The surface covered by this 64-residue minibinder lies on a Fic family protein from Lacticaseibacillus. It is formed mainly by a helical face near the N-terminus of the target sequence and an extended stretch at its C-terminus. Every structure and binding effect described here was computed, and none was measured.

Target sequence: MEDKFKLTPEDEQLLFEKNLDGLIYSAGKFENLPTTRLDTKSIIENLAVEGVKPRDVEIILNMKHAFAYVQAVKAQTPASLAEIKRINQLVQGGTASDAGELRRRDVFIPLSGEDYVPAVPDVKEVAEQLNALAKRATSATALAIESMLYLSKHQLFSDGNKRTALIYANLIMYRNNCGIIAIPDTKMHWYLSLLTKYYLTGNRAVERWSYDNAVFGLTAGD

Starting binder sequence: KWRLLLTPFDADGDTYSLLLRDRDDSSGEVRTIDGVTEEDLEDEEFLDRFSEDERRAIRRLRRR

Modelled complex:
Amino acid sequence: MEDKFKLTPEDEQLLFEKNLDGLIYSAGKFENLPTTRLDTKSIIENLAVEGVKPRDVEIILNMKHAFAYVQAVKAQTPASLAEIKRINQLVQGGTASDAGELRRRDVFIPLSGEDYVPAVPDVKEVAEQLNALAKRATSATALAIESMLYLSKHQLFSDGNKRTALIYANLIMYRNNCGIIAIPDTKMHWYLSLLTKYYLTGNRAVERWSYDNAVFGLTAGD
Amino acid sequence: KWRLLLTPFDADGDTYSLLLRDRDDSSGEVRTIDGVTEEDLEDEEFLDRFSEDERRAIRRLRRR
Repeated sequence: MEDKFKLTPEDEQLLFEKNLDGLIYSAGKFENLPTTRLDTKSIIENLAVEGVKPRDVEIILNMKHAFAYVQAVKAQTPASLAEIKRINQLVQGGTASDAGELRRRDVFIPLSGEDYVPAVPDVKEVAEQLNALAKRATSATALAIESMLYLSKHQLFSDGNKRTALIYANLIMYRNNCGIIAIPDTKMHWYLSLLTKYYLTGNRAVERWSYDNAVFGLTAGD
Repeated sequence: KWRLLLTPFDADGDTYSLLLRDRDDSSGEVRTIDGVTEEDLEDEEFLDRFSEDERRAIRRLRRR
């Protein structure tokens, strides 16, 4: 999986800014948010939106802050666990006492007919796995996808894991000027189905699927 | 300088946002048109909404 896009830093920034509402909308579907993309755009612009629950507004604004961090953080080395923890802290916000901390308790992910129970994370093993991903990745886009799938499967935090995974993948993409990653709303059920197979069997079809369906960029006409 | 932005959230995953910036426009303003298909880039009714310079930029996108 090679990089589909190689953008200038200016064009990457434009891509993110013009699609911020769509990125947040996509990640919100992991929480089954009933907000539309228009609702999402209004909320991130600090406009009043009727019929939206305060908790749903908070979830959206937390993601806005996490994407602001993505655009602001300077990268001297490959992406790291510290940045993943910071994204989760922003995603969970002030309502979770353990926001941004690796969980110490089991989480139970309900799947068809059984629960998926990922191992409680160990900080040394997580750091080793992230380093291994960075060393073997063939491109920034491959690293972003593989990191997203790793974080989704291993559930490092008590909450916000899929949102954290998507936003961290976009940190890698932004830092390397190779576009954005977002799961189209119309294809979300397909992504989640393949992700479930990945959790239960280790089937990596979701990796190719993400590359083919979830990577977006710009094409210049000049 | 003209840009075609792919939007990840269209209904079919086959539409784009077309971003247009005139190099001579000192404001740096970007015109955005959402929901653009590859077929639209060849459709004369769609193209009628653009200036000659903009159409030229769009034609370069299609030749890729």

## Binder position 7

Aspartate in place of Thr7, on the binder's first strand, was predicted to be beneficial. The starting binder could not be placed reliably on the target, whereas this mutant could. Asp7 itself made no persistent contact, so the interface offered no direct explanation. The mutant became the working design.

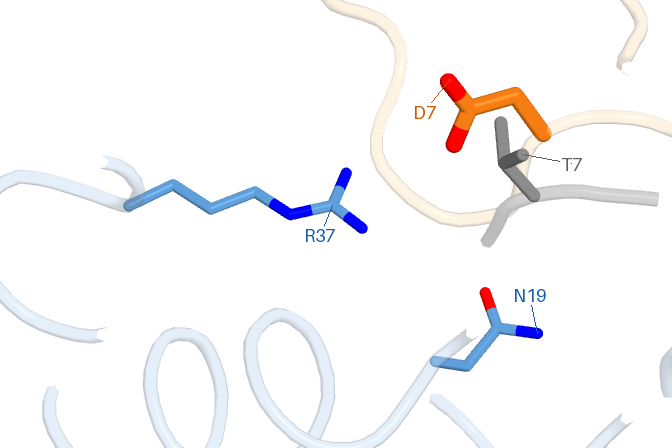
Aspartate in place of binder Thr7 near target Asn19 and Arg37, with the old side chain in gray, the new one in orange and target residues in blue. Dashes in these pictures mark polar contacts in a single prediction; some don't hold up in repeat predictions, and the text doesn't count them.

## Binder positions 4, 7 and 17

Arginine in place of Leu4, leucine in place of Asp7 and aspartate in place of Ser17 were together predicted to be strongly deleterious. Leu4 had shared a backbone hydrogen bond with target Thr219, and Ser17 had grazed target Lys18. The mutant had no dependable binding mode, perhaps partly because it removed the helpful Asp7, and it was discarded.

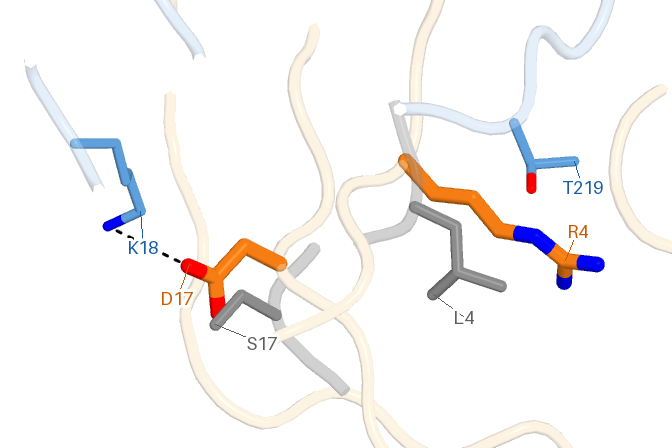
Arginine and aspartate in place of binder Leu4 and Ser17, with target Lys18 and Thr219.

## Binder position 38

The prediction for leucine in place of Glu38 was neutral. Neither side chain engaged the target from this spot on the first helix. Elsewhere, binder Leu5 gained contact with target Lys18 while binder Phe9 lost contact with target Asn19. The working design stayed as it was.

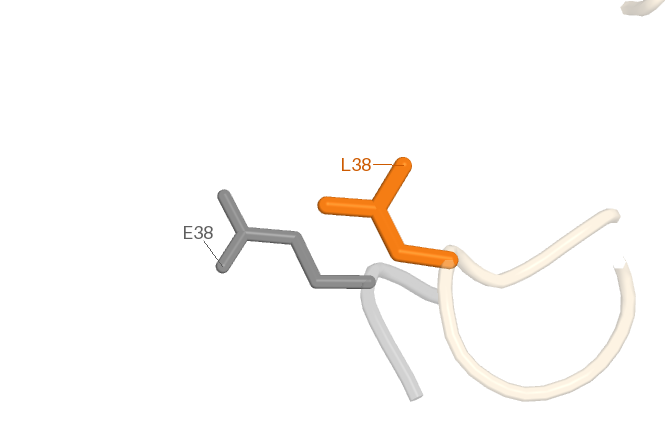
Leucine in place of binder Glu38, with no target residue near enough to draw.

## Binder positions 2 and 19

Tyrosines in place of Trp2 and Leu19 were predicted to be neutral as a pair. Tyr2 kept the backbone hydrogen bond to target Gly221 and also lay against that residue. On the second strand, Leu19 had reached only target Leu14, while the larger Tyr19 added Lys18, Leu218 and a hydrogen bond to Asn19. Binder Val30 and Thr32 also picked up target Lys18. The extra contacts brought no net gain, and neither tyrosine was kept.

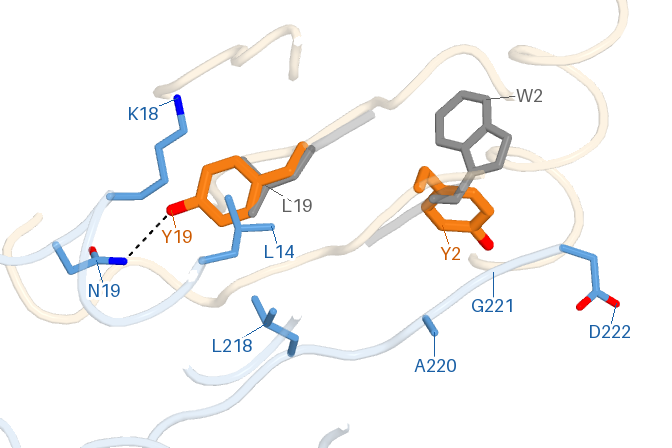
Tyrosines in place of binder Trp2 and Leu19, with target Leu14, Lys18, Asn19, Leu218 and Gly221.

## Binder positions 8, 9 and 34

A mutant with alanine in place of Pro8, histidine in place of Phe9 and glutamate in place of Asp34 was predicted to be severely deleterious. Pro8 had rested against target Asn19 and Phe216, Phe9 had nestled among Asn19, Gly22, Leu23, Arg37 and Ala182, and Asp34 had formed a salt bridge with Lys18. The more polar histidine may have suited that partly hydrophobic pocket poorly, though any of the three could have caused the loss of a defined pose. None was retained.

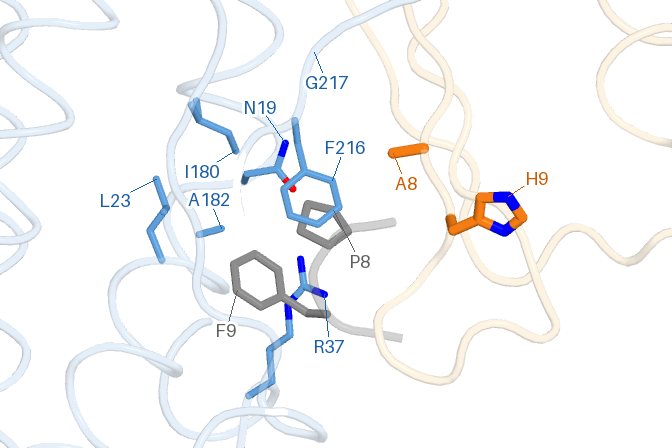
Alanine and histidine in place of binder Pro8 and Phe9, overlaid on the earlier pose beside target Asn19, Leu23, Arg37, Ala182 and Phe216.

## Binder positions 4, 9 and 34

Alanine in place of Leu4, proline in place of Phe9 and glutamate in place of Asp34 were predicted to be highly deleterious. The binder again lacked a settled position, and the mutant was dropped. Proline could hardly fill the space of a phenyl ring, but both mutants lacking Phe9 also carried Glu34, so the two effects could not be separated.

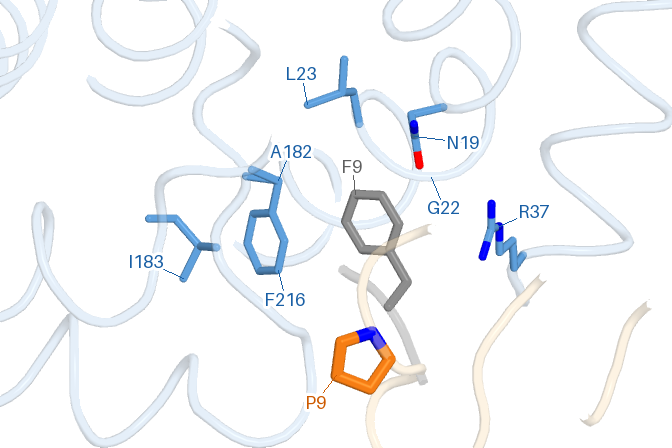
Proline in place of binder Phe9, overlaid on the earlier pose beside target Asn19, Gly22, Leu23, Arg37 and Ala182.

## Binder positions 3 and 61

Serine in place of Arg3 with phenylalanine in place of Leu61 gave a neutral prediction. Ser3 still touched target Leu218 but gave up Ala220 and the salt bridge to Asp11. On the third helix, Phe61 met only Thr219 of the target's Thr219 to Gly221 stretch, and binder Arg60 lost its hydrogen bond to the backbone of target Asp222. These contacts seemed dispensable here, but the working design was unchanged.

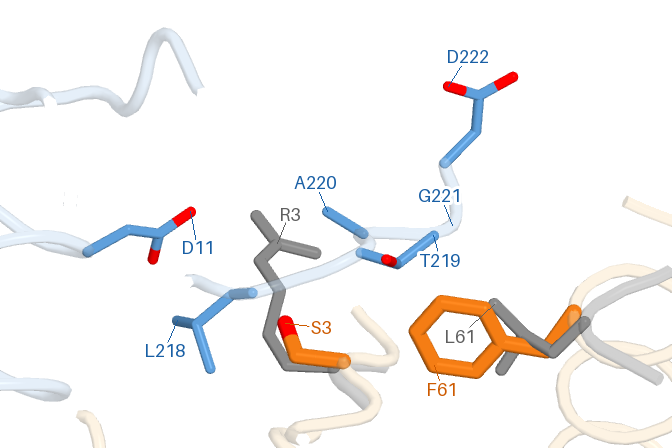
Serine and phenylalanine in place of binder Arg3 and Leu61, with target Asp11 and Leu218 to Asp222.

## Binder positions 4, 6 and 7

Asparagine in place of Leu4, tyrosine in place of Leu6 and glycine in place of Asp7 were predicted to be deleterious. Leu4 had bonded to the backbone of target Thr219, and Leu6 had brushed Phe216. Asparagine and glycine both favor strands poorly and may have loosened this one. The mutant could not be placed with confidence and was set aside.

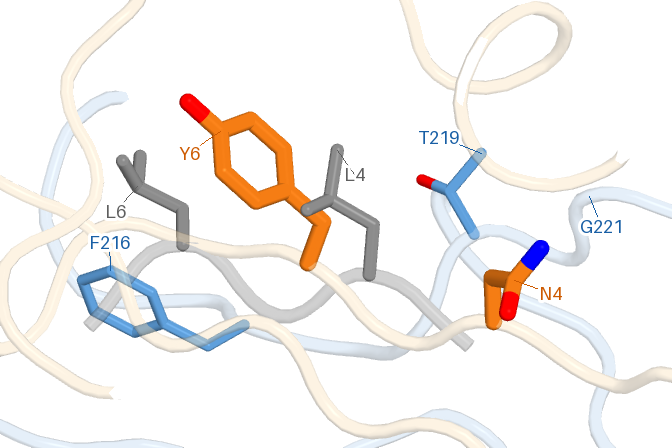
Asparagine and tyrosine in place of binder Leu4 and Leu6, overlaid on the earlier pose beside target Phe216, Thr219 and Gly221.

## Binder positions 4 and 34

The combination of isoleucine in place of Leu4 and leucine in place of Asp34 was predicted to be strongly deleterious. No reliable complex emerged, and neither was kept. Isoleucine suits strands and could in principle preserve the backbone bond to target Thr219, so suspicion fell more on the loss of the charge that had paired with target Lys18.

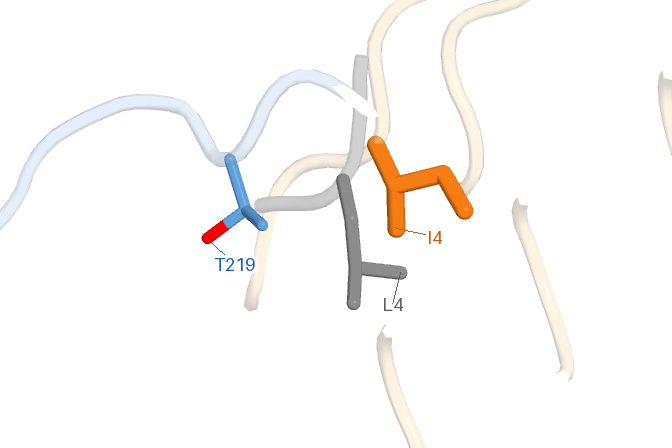
Isoleucine in place of binder Leu4, with target Thr219.

## Binder positions 5 and 61

With lysine in place of Leu5 and histidine in place of Leu61, the predicted effect was severely deleterious. Leu5 had lain against target Leu15 and Leu218, and Leu61 along Thr219 to Gly221. A charge between two leucines would be costly to bury, which may explain why the pose became uncertain, although His61 could have contributed. Both original leucines stayed.

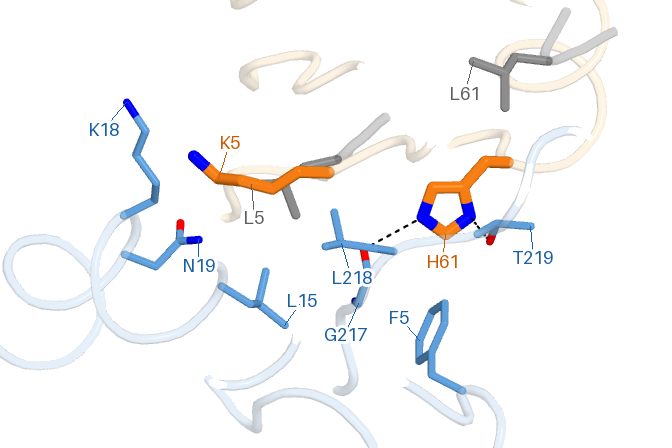
Lysine and histidine in place of binder Leu5 and Leu61, with target residues including Leu15, Leu218 and Thr219.

## Binder positions 7, 21 and 61

Phenylalanine in place of Asp7, glutamate in place of Arg21 and methionine in place of Leu61 were predicted to be deleterious. Arg21 had lightly touched target Glu10 and Leu14, so reversing its charge may have introduced repulsion. Asp7 and the Leu61 side chain along the target's tail were also gone. The mutant found no convincing position and was rejected.

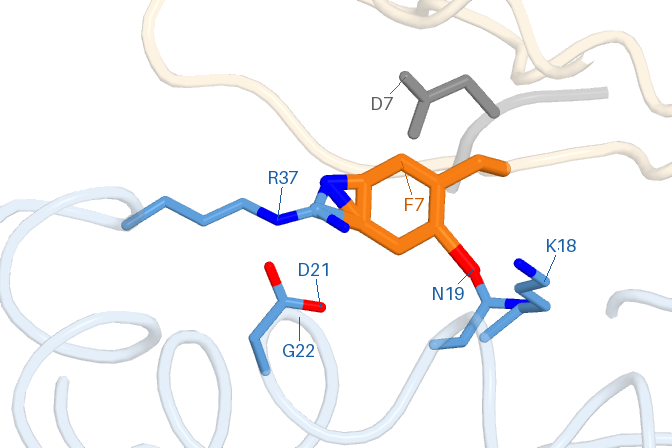
Phenylalanine in place of binder Asp7, with target Lys18, Asn19, Asp21, Gly22 and Arg37.

## Binder positions 8 and 19

Threonine in place of Pro8 and tyrosine in place of Leu19 were predicted to be beneficial. Pro8 had contacted target Asn19 and Phe216, but proline has no amide hydrogen to donate. Thr8 sat against target Gly217 and bonded to its backbone through both main chain and side chain. Tyr19 again spanned target Leu14, Lys18 and Leu218. Binder Thr32 gained a hydrogen bond to target Lys18, while binder Arg3 left target Ala220.

Tyr19 had been neutral alongside Tyr2, which pointed toward Thr8 without isolating it. This became the working design.

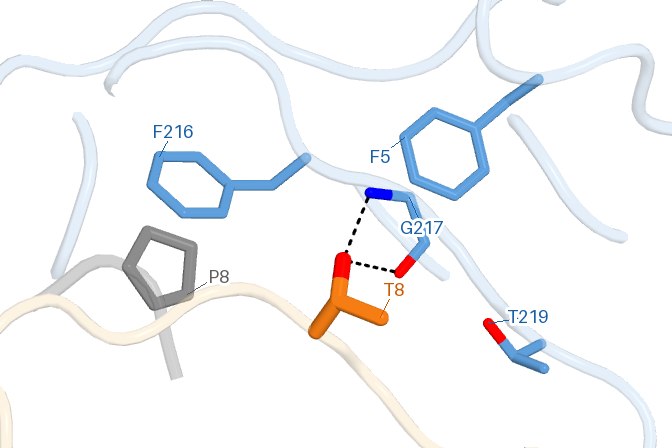
Threonine in place of binder Pro8, with the old binder overlaid on the new pose beside target Phe5, Phe216, Gly217 and Thr219.

## Binder positions 4 and 48

A beneficial effect was predicted for alanine in place of Leu4 with serine in place of Asp48. By now the backbone partner of Leu4 was target Gly221 rather than Thr219, suggesting that the strand had shifted register. Ala4 only skimmed that stretch, and position 48 made no lasting contact before or after. Binder Arg60 gained target Gly221, while Thr8 and Leu61 lost packing against Gly217 and Thr219, respectively. The contacts did not account for the improvement, but both substitutions were carried forward.

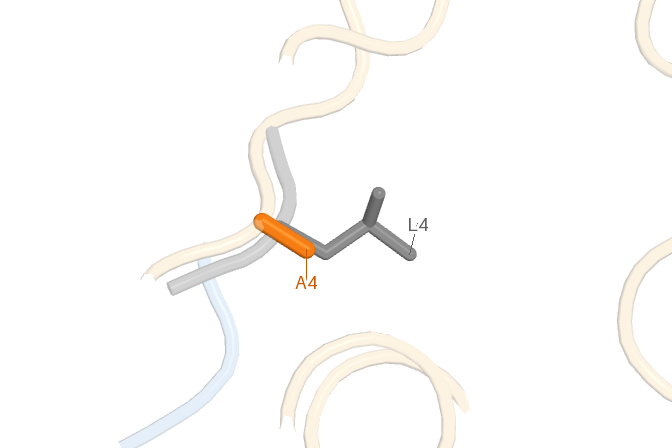
Alanine in place of binder Leu4, with no target residue within drawing range.

## Binder positions 5, 7 and 30

Alanine in place of Leu5, glutamate in place of Asp7 and threonine in place of Val30 were predicted to be strongly deleterious. Ala5 kept the contact with target Ala220. Asp7 had by this stage hydrogen-bonded to target Asn19 and touched Leu218, and Glu7 did the same while adding Leu15 and a salt bridge to Lys18. Thr30 pressed closer to target Leu14. Binder Asp34 paired with target Lys18, and Thr32 traded its hydrogen bond there for packing.

Such contacts did not explain the decline, though the smaller Ala5 may have buried less hydrophobic surface. The mutant was discarded.

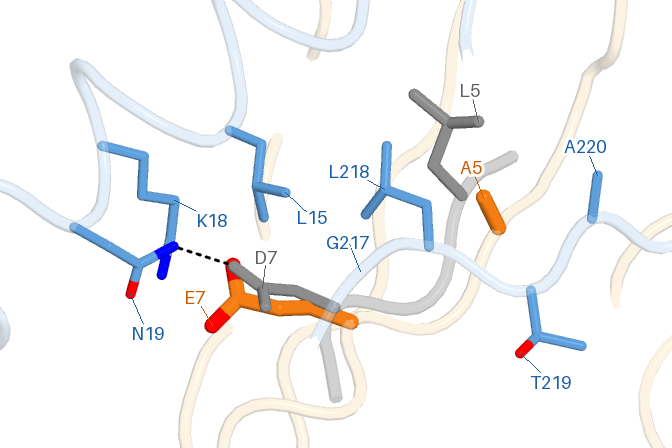
Alanine and glutamate in place of binder Leu5 and Asp7, with target Leu15, Lys18, Asn19, Leu218 and Ala220.

## Binder positions 6, 10 and 32

Phenylalanine in place of Leu6, asparagine in place of Asp10 and glutamate in place of Thr32 were predicted to be beneficial. Phe6 preserved the backbone hydrogen bond that Leu6 had been making to target Thr219. Asn10 surrendered a salt bridge to target Arg37, only brushing it and Asn19. Glu32 lay along target Lys18 and replaced a hydrogen bond with a salt bridge, a plausible source of the gain. Binder Arg64 also engaged target Thr219, and Thr8 settled back against Gly217. All three were kept.

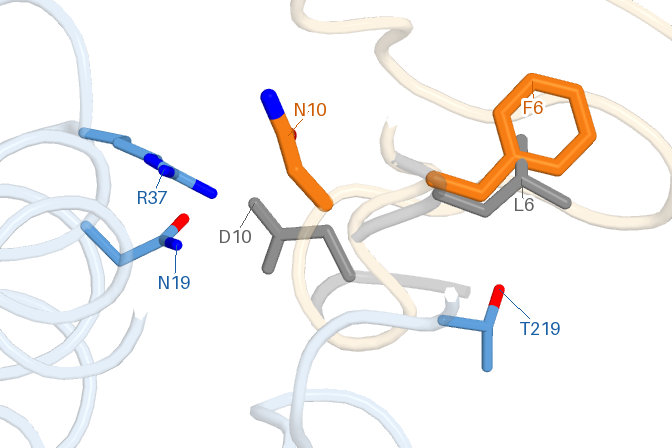
Phenylalanine and asparagine in place of binder Leu6 and Asp10, with target Asn19, Arg37 and Thr219.

## What the predictions favor

That mutant was the best overall, predicted to be far better than the start and with a confidently modelled interface. It carried Ala4, Phe6, Asp7, Thr8, Asn10, Tyr19, Glu32 and Ser48.

Final binder sequence: KWRALFDTFNADGDTYSLYLRDRDDSSGEVREIDGVTEEDLEDEEFLSRFSEDERRAIRRLRRR

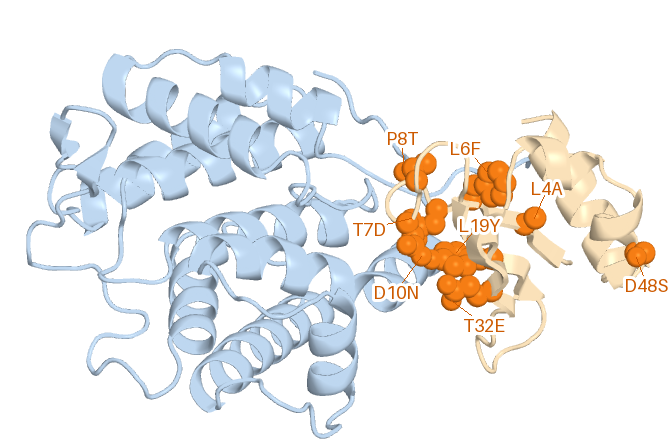
The final complex, with the target pale blue, the binder pale orange and side chains that differ from the start as orange spheres.

The predictions favor a binder strand paired with the target's C-terminal backbone, with position 6 bonded to Thr219 and a hydrogen-bonding residue such as threonine at 8 facing Gly217. Hydrophobic side chains flank this pairing: leucine at 5 against target Leu218 and Ala220, phenylalanine at 9 among Asn19, Gly22, Ile180, Ala182 and Phe216, and tyrosine at 19 across Leu14, Lys18 and Leu218.

Around them, the models favor aspartate at 7 for target Asn19 and an acid on the third strand for Lys18, finally supplied by Glu32. Arginines at 3 and 21 complement target Asp11, although Arg3 appeared replaceable earlier. Binder Arg60, Leu61 and Arg64 cover the target's tail.

The changes to avoid are replacing Asp7, Phe9 or Asp34, shrinking or charging Leu5, and making position 21 acidic. These cautions are tentative, since each came from mutants with several substitutions.